# Antibody Fv variants against a Type VI secretion protein

The target, a Type VI secretion protein: MVDKDILKKRLEAANFISNNGRVLRTINVLRYKYSELKSVESVVAMDGVEKWEFLDCVNYLTEERYIRLRDIATKNEVLELSQDVNYRNLEAKLTSKGIKLLARGIIDDMVEV

The starting Fv, numbered sequentially along each chain: VH: EVQLLESGGGLVQPGGSLRLSCAVSGISLRYLDMNWVRQAPGKGLEWIGIILKGGSTNYATWAKGRFTISRDNSKNTVYLQMNSLRAEDTAVYYCARQYIFQKETAFMPLWGQGTLVTVSS VL: DIQMTQSPSSVSASVGDRVTITCQSSPSISSNLLSWYQQKPGKAPKLLIYEASTLRSGVPSRFSGSGSGTDFTLTISSLQPEDFATYYCGGTDSSTGRTTFGGGTKVEIK

The predicted pose of the binder on its target:
Amino acid sequence: MVDKDILKKRLEAANFISNNGRVLRTINVLRYKYSELKSVESVVAMDGVEKWEFLDCVNYLTEERYIRLRDIATKNEVLELSQDVNYRNLEAKLTSKGIKLLARGIIDDMVEV
Amino acid sequence: EVQLLESGGGLVQPGGSLRLSCAVSGISLRYLDMNWVRQAPGKGLEWIGIILKGGSTNYATWAKGRFTISRDNSKNTVYLQMNSLRAEDTAVYYCARQYIFQKETAFMPLWGQGTLVTVSS
Amino acid sequence: DIQMTQSPSSVSASVGDRVTITCQSSPSISSNLLSWYQQKPGKAPKLLIYEASTLRSGVPSRFSGSGSGTDFTLTISSLQPEDFATYYCGGTDSSTGRTTFGGGTKVEIK
């Protein structure tokens, strides 16, 4: 039986490390292909990840080069979620660094694989 | 899990100085915008100021010149330096993460537990 | 600077009552920049609602938020014992990060 107090504490605190793993593993479902960010968001939302938490993870995973973003329509690479970028128009793919992280070939304390 | 922990509060005489710390765990501070907010006994929340991830700061008008917010990303800690303290500065001081996205949305999803500062002779 | 005027300052209510708290901003603000916080005695505030109407994960559905422009409302549809607390609205200027809180509403047992 899961300790209710521990679970409640996790849900009340931002869970950046666990959410990074959830997002990365969700993108890994189609490992060598792009997944739409809105689809990835919908999947992790089933685990209680809110939009703002999801976007925190996308920013981190993109900055650390674990994922690559591009515009769905134009296929132009997007390097960051800048002010003018609508994330609903983007898709993400694992980089080789992201694959290495999931395989535990590299360690990042900010990502629970 | 991400946590914020304030420390450095205590008793200080009027005119004195005190430096508060906000230790961040579970996330790198370099990605965060951080507020300081205070609450005098029996009163409401009062925003003091913010330090953005890039290092820029903004302060409430009453805090300018007396209070300074700084950050040390290598120690994952934000500081509030308070000078020329007065009795009305007696309050619980909170640090709080500011979520800001694309100038469209902003809120404080995570707060520390606070540290009490008492300014009294 | 944004000014937030919150009312009422206190509400005396019974378990099961519907409670409505309002916040007025001057000037008007985007609903995306309006949030609501709950604070119990001796505890830090907790985010309840962001973007005026979106519930934080884990917040019971009896809480709701609405409004736009200058007028925003927090509603508790059926007050529970754990909801006796002080509630604050907060408005933020997202370009500077400056935040103004309302004066607070204490919800007390009748």
């Amino acid at each position: 039986m899961v300790d209710k107090d521990i679970l409640k504490k996790r849900l009340e605190a931002a869970n950046f490390i666990s959410n990074n793993g959830r997002v990365l593993r969700t993108i890994n479902v189609l490992r060598y292909k792009y997944s739409e960010l809105k689809s990835v968001e919908s999947v992790v939302a089933m685990d209680g990840v809110e939009k703002w938490e999801f976007l925190d993870c996308v920013n981190y995973l993109t900055e650390e080069r674990y994922i690559r973003l591009r515009d769905i329509a134009t296929k132009n690479e997007v390097l960051e979620l800048s002010q003018d970028v609508n994330y609903r128009n983007l898709e993400a793919k694992l980089t080789s660094k992201g694959i290495k992280l999931l395989a535990r070939g590299i360690i990042d304390d900010m990502v629970e694989v | 899990e991400v946590q914020l922990l304030e420390s450095g509060g205590g008793l200080v005489q009027p005119g004195g100085s005190l430096r508060l710390s906000c230790a961040v765990s579970g996330i790198s501070l370099r990605y965060l915008d951080m507020n300081w907010v205070r609450q005098a006994p029996g009163k409401g929340l009062e925003w003091i100021g913010i330090i953005l991830k890039g290092g820029s700061t903004n302060y409430a008008t009453w805090a300018k010149g007396r209070f300074t917010i700084s950050r040390d990303n290598s120690k994952n800690t934000v500081y509030l330096q308070m000078n020329s303290l007065r009795a009305e500065d007696t309050a619980v001081y909170y640090c709080a993460r500011q979520y800001i996205f694309q100038k469209e949305t902003a809120f404080m999803p995570l707060w520390g537990q606070g540290t009490l500062v008492t300014v009294s002779s | 600077d944004i000014q937030m005027t919150q009312s009422p300052s206190s509400v005396s209510a019974s378990v099961g009552d519907r409670v409505t708290i309002t916040c007025q901003s001057s000037p008007s603000i985007s609903s995306n920049l309006l949030s609501w916080y709950q604070q119990k005695p001796g505890k830090a505030p907790k985010l309840l609602i962001y973007e005026a109407s979106t519930l934080r994960s884990g917040v019971p559905s009896r809480f709701s938020g609405s409004g736009s422009g200058t007028d925003f409302t927090l509603t508790i549809s059926s007050l529970q014992p754990e909801d006796f607390a002080t509630y604050y609205c907060g408005g933020t200027d997202s370009s500077t990060g400056r935040t103004t809180f309302g004066g607070g509403t204490k919800v007390e047992i009748k």

All structures and effects here are computed predictions, with no experimental confirmation.

## Heavy-chain G to R at position 26 and E to Q at position 104

Q: G26 in CDR-H1 grazes target F16, I17 and M110, while E104 in CDR-H3 has no steady contact. Does changing both undermine the starting design?

A: No, the pair is predicted to build on it. R26 rests against target I17, and Q104 brushes target Q83. Either change could be responsible. This mutant becomes the template, the best design so far.

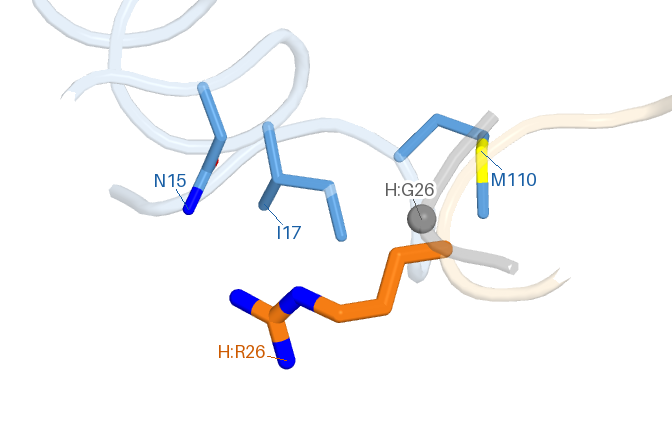
Heavy-chain G to R at position 26 near target N15, I17 and M110, with the old residue gray, the new orange and the target blue. Here and below, any dashes link polar atoms that lie close in one sampled model; the description keeps to bonds found in a majority of the models.

## Heavy-chain F to L at position 107

Q: F107 in CDR-H3 lies against target W52. Would leucine be a step backward?

A: Yes, predicted binding worsens, so F107 stays. Leucine still reaches W52 but probably matches its flat ring less well. Elsewhere, heavy-chain I27 gains contact with target M110, and heavy-chain R30 loses a salt bridge to target E63.

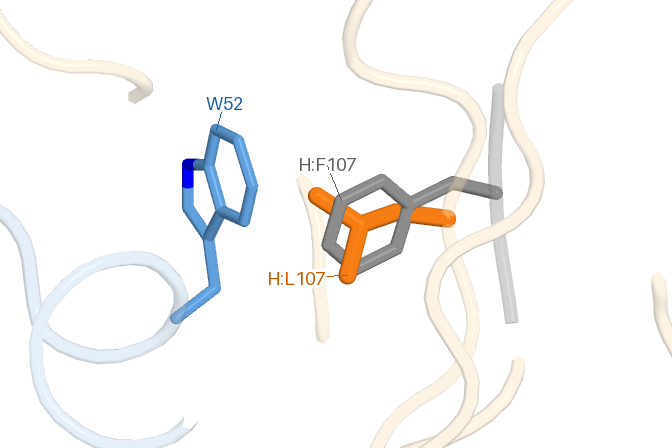
Heavy-chain F to L at position 107, beside target W52.

## Heavy-chain R to F at position 30

Q: R30 in CDR-H1 forms salt bridges with target E63 and E64. How does phenylalanine change binding?

A: It erodes predicted binding, and R30 is kept. F30 finds no lasting contact, likely because an uncharged ring offers little to this acidic stretch of helix.

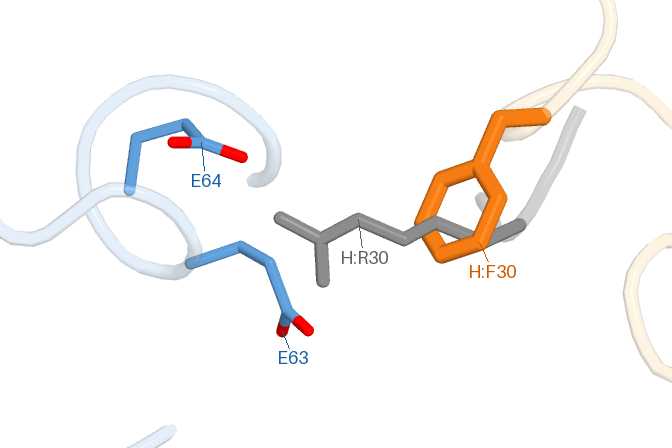
Heavy-chain R to F at position 30, with target E63 and E64.

## Heavy-chain Q to L at position 102

Q: Q102 in CDR-H3 hydrogen-bonds to the backbone of target S82 and V85 and nestles against S82 and Q83. Does leucine undermine the template?

A: Yes, severely in the prediction, so Q102 stays. The mutant cannot be placed reliably on the target. Leucine's side chain forms no hydrogen bonds, which probably costs the grip on this target loop.

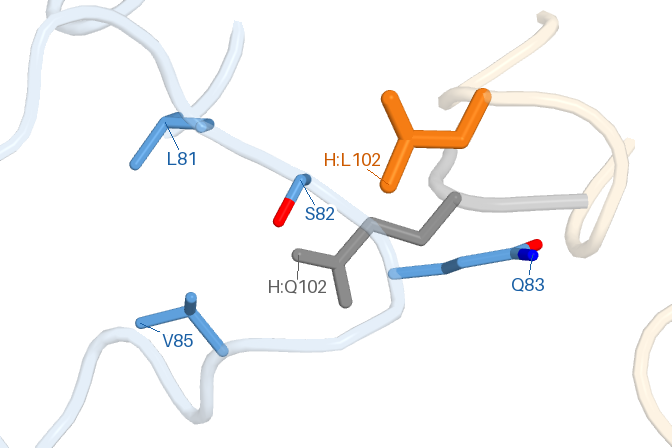
Heavy-chain Q to L at position 102, with target L81, S82, Q83 and V85.

## Light-chain S to R at position 57

Q: S57 in CDR-L2 touches target E50 and hydrogen-bonds to it through its own backbone. Would arginine be a step backward?

A: No, the prediction is more like standing still, and the template keeps S57. Arginine preserves those contacts, adds salt bridges to target E50 and E53, and hydrogen-bonds to the backbone of target G48. The extra contacts leave the lack of gain unexplained.

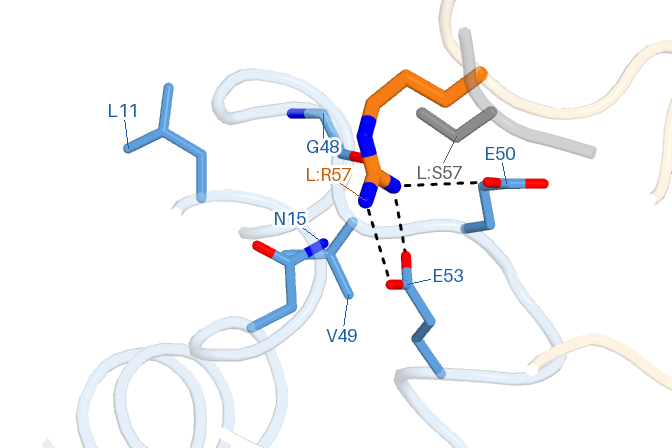
Light-chain S to R at position 57, with target residues including G48, E50 and E53.

## Heavy-chain P to D at position 109

Q: P109 in CDR-H3 sits against target W52. What does aspartate do to binding?

A: It sharply erodes predicted binding, and P109 stays. No dependable complex emerges. Losing proline's ring may both remove a snug contact and loosen the loop.

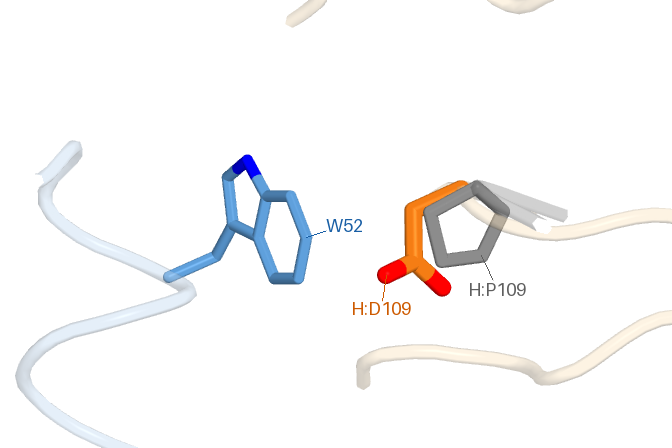
Heavy-chain P to D at position 109, beside target W52.

## Heavy-chain Y to A at position 99

Q: Y99 in CDR-H3 also leans on target W52. Does alanine undermine the template?

A: Yes, the predicted loss is large, so Y99 is retained. A99 has no steady contact, and the binder shifts. Heavy-chain R26 leaves target I17, and heavy-chain R30 and Y31 lose their bonds to target E64, though light-chain E51 gains a salt bridge to target K51. The tyrosine ring seems to help seat the whole Fv.

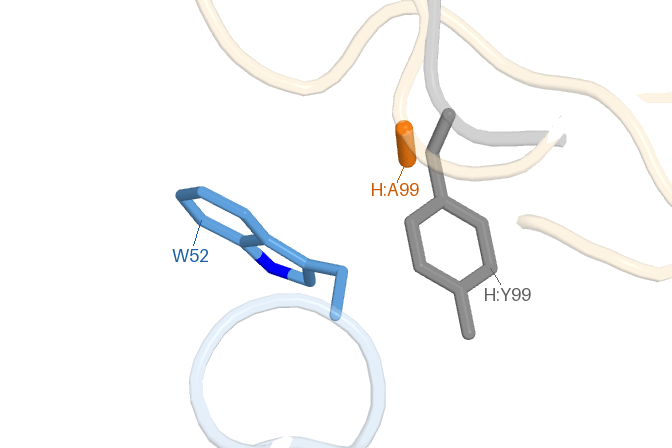
Heavy-chain Y to A at position 99 beside target W52, with the old binder laid onto the new pose.

## Heavy-chain P to L at position 109

Q: Would leucine in place of P109, which contacts target W52, be a step backward?

A: Yes, predicted binding worsens greatly, and P109 again stays. The binding mode is uncertain here too. Since charged and hydrophobic replacements both fare badly, proline's compact shape or backbone constraint is probably what matters.

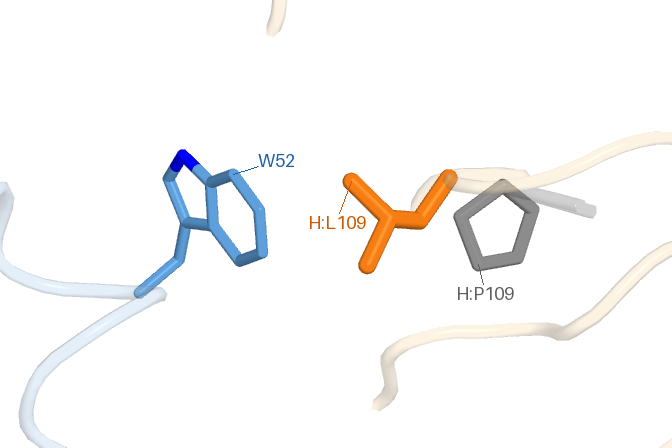
Heavy-chain P to L at position 109, beside target W52.

## Heavy-chain Y to L at position 31

Q: Y31 in CDR-H1 contacts target Y60 and E63 and hydrogen-bonds to target E64. How does leucine change binding?

A: It boosts predicted binding, and L31 joins the template. Leucine gives up the hydrogen bond and settles against target F16 and Y60. A nonpolar fit against these two helical aromatics apparently outweighs the lost bond.

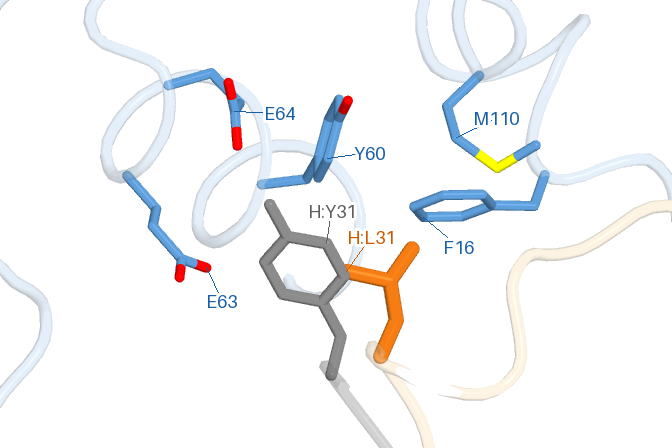
Heavy-chain Y to L at position 31, with target F16, Y60, E63, E64 and M110.

## Light-chain E to W at position 51

Q: E51 in CDR-L2 only skims target K51. Does tryptophan undermine the template?

A: Yes, heavily in the prediction, so E51 stays. The new ring does press against target K51, but more contact is no help here. Added bulk or the loss of a negative charge near the lysine may be the cause.

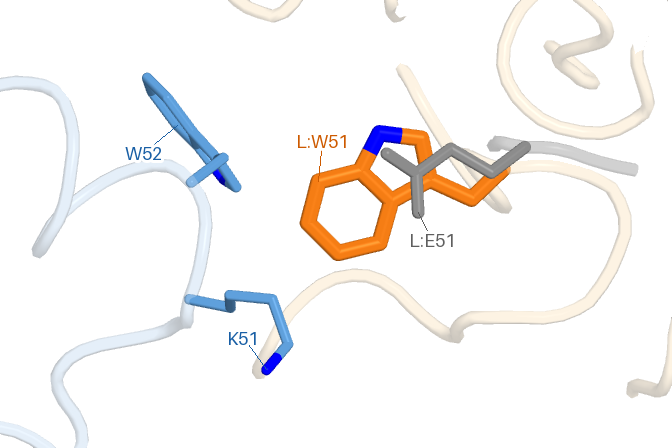
Light-chain E to W at position 51, with target K51 and W52.

## Heavy-chain F to W at position 107

Q: F107 contacts target W52. Would the larger tryptophan be a step backward?

A: Yes, a long one for predicted binding, and F107 remains. W107 still meets W52, and heavy-chain F101 gains target Y87. However, heavy-chain Q102 loses its hold on target S82, and light-chain R56 loses its salt bridge to target E50. The bigger ring may displace its neighbours, and with leucine also worse, phenylalanine seems the best fit of the three.

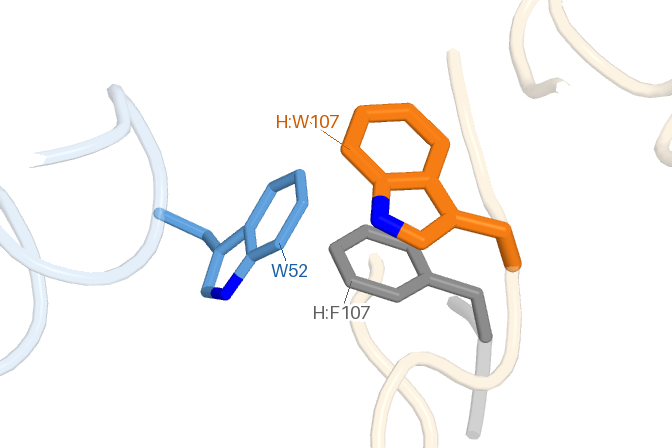
Heavy-chain F to W at position 107, beside target W52.

## Heavy-chain R to Y at position 97 and light-chain Y to R at position 50

Q: R97 in CDR-H3 forms a salt bridge with target D56. Y50, in the light-chain framework, hydrogen-bonds to target E50 and flanks target W52. How does changing both affect binding?

A: It badly erodes predicted binding, and neither change is kept. The mutant has no convincing placement on the target. Losing the salt bridge, the aromatic contact or both could explain this.

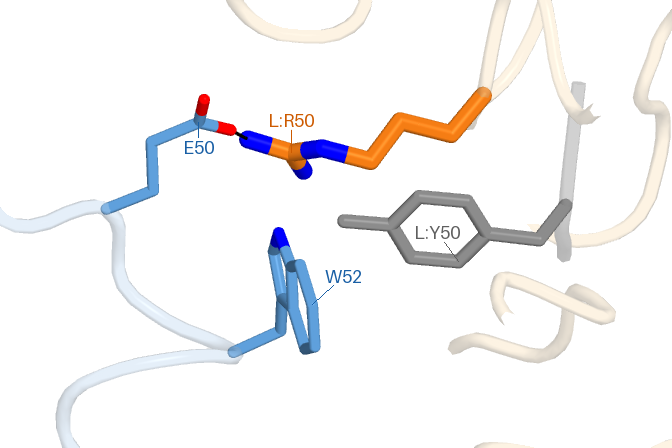
Light-chain Y to R at position 50, with target E50 and W52.

## Heavy-chain R to N at position 26

Q: In the current template, R26 only grazes target N15 and I17. Does asparagine undermine the design?

A: No, it is predicted to keep pace, and the template retains R26. N26 lightly brushes target I17 and M110. Both residues make marginal contacts, suggesting that arginine is not essential here.

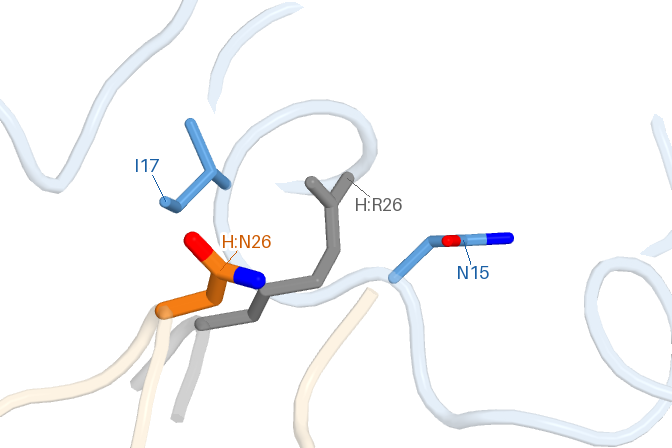
Heavy-chain R to N at position 26, with target N15 and I17.

## Heavy-chain S to Y at position 28

Q: S28 in CDR-H1 hardly reaches target M110. Would tyrosine be a step backward?

A: No, it is a large predicted step forward, and Y28 enters the template. The ring lies against target Y60 and M110, and heavy-chain V2 regains close contact with target A14. Tyrosine probably covers hydrophobic surface that serine is too small to reach.

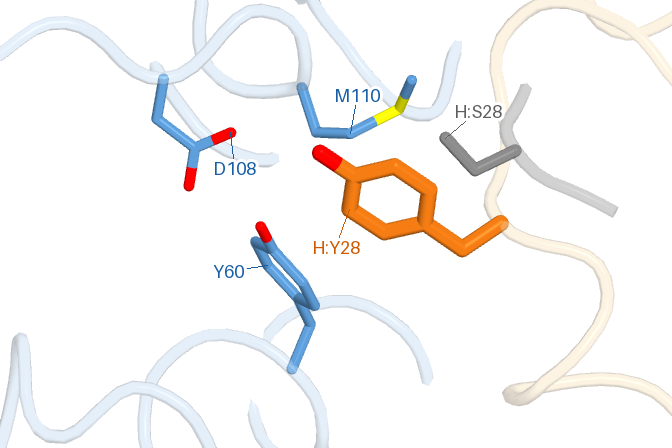
Heavy-chain S to Y at position 28, with target Y60, D108 and M110.

## The final design

The best design overall: VH: EVQLLESGGGLVQPGGSLRLSCAVSRIYLRLLDMNWVRQAPGKGLEWIGIILKGGSTNYATWAKGRFTISRDNSKNTVYLQMNSLRAEDTAVYYCARQYIFQKQTAFMPLWGQGTLVTVSS VL: DIQMTQSPSSVSASVGDRVTITCQSSPSISSNLLSWYQQKPGKAPKLLIYEASTLRSGVPSRFSGSGSGTDFTLTISSLQPEDFATYYCGGTDSSTGRTTFGGGTKVEIK

It carries four heavy-chain changes: G to R at position 26, S to Y at position 28, Y to L at position 31 and E to Q at position 104. Its interface is confidently modelled, and its predicted binding is far better than at the start.

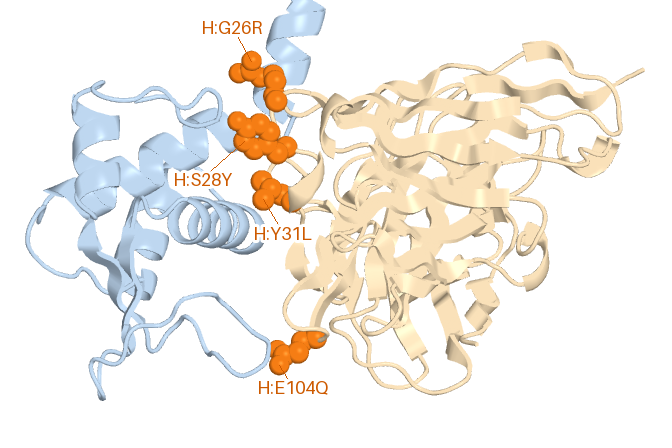
The final complex, with the target pale blue, the binder pale orange and the changed side chains as orange spheres.

## What this target wants from a binder

The predictions favor a closely fitted cluster of rings around target W52: heavy-chain Y99, F107 and P109, alongside light-chain Y50. They also favor hydrophobic cover for target F16, Y60 and M110, supplied by heavy-chain I27, a large aromatic at 28 and leucine at 31. This patch is where single changes bring gains.

Among polar contacts, they favor a positive residue at heavy-chain 30 for target E63 and E64, and a hydrogen-bonding side chain at heavy-chain 102 for the backbone of target S82 and V85. Heavy-chain R97 pairs with target D56, light-chain R56 pairs with target E50, and heavy-chain F101 covers target L55 and L81, though none of these is changed on its own.

The predictions argue against resizing the heavy-chain rings around target W52, replacing heavy-chain P109, swapping the polar anchors for hydrophobic residues, or putting tryptophan at light-chain 51. Heavy-chain 26 and light-chain 57 tolerate the alternatives tried, and extra salt bridges from the latter bring no predicted benefit.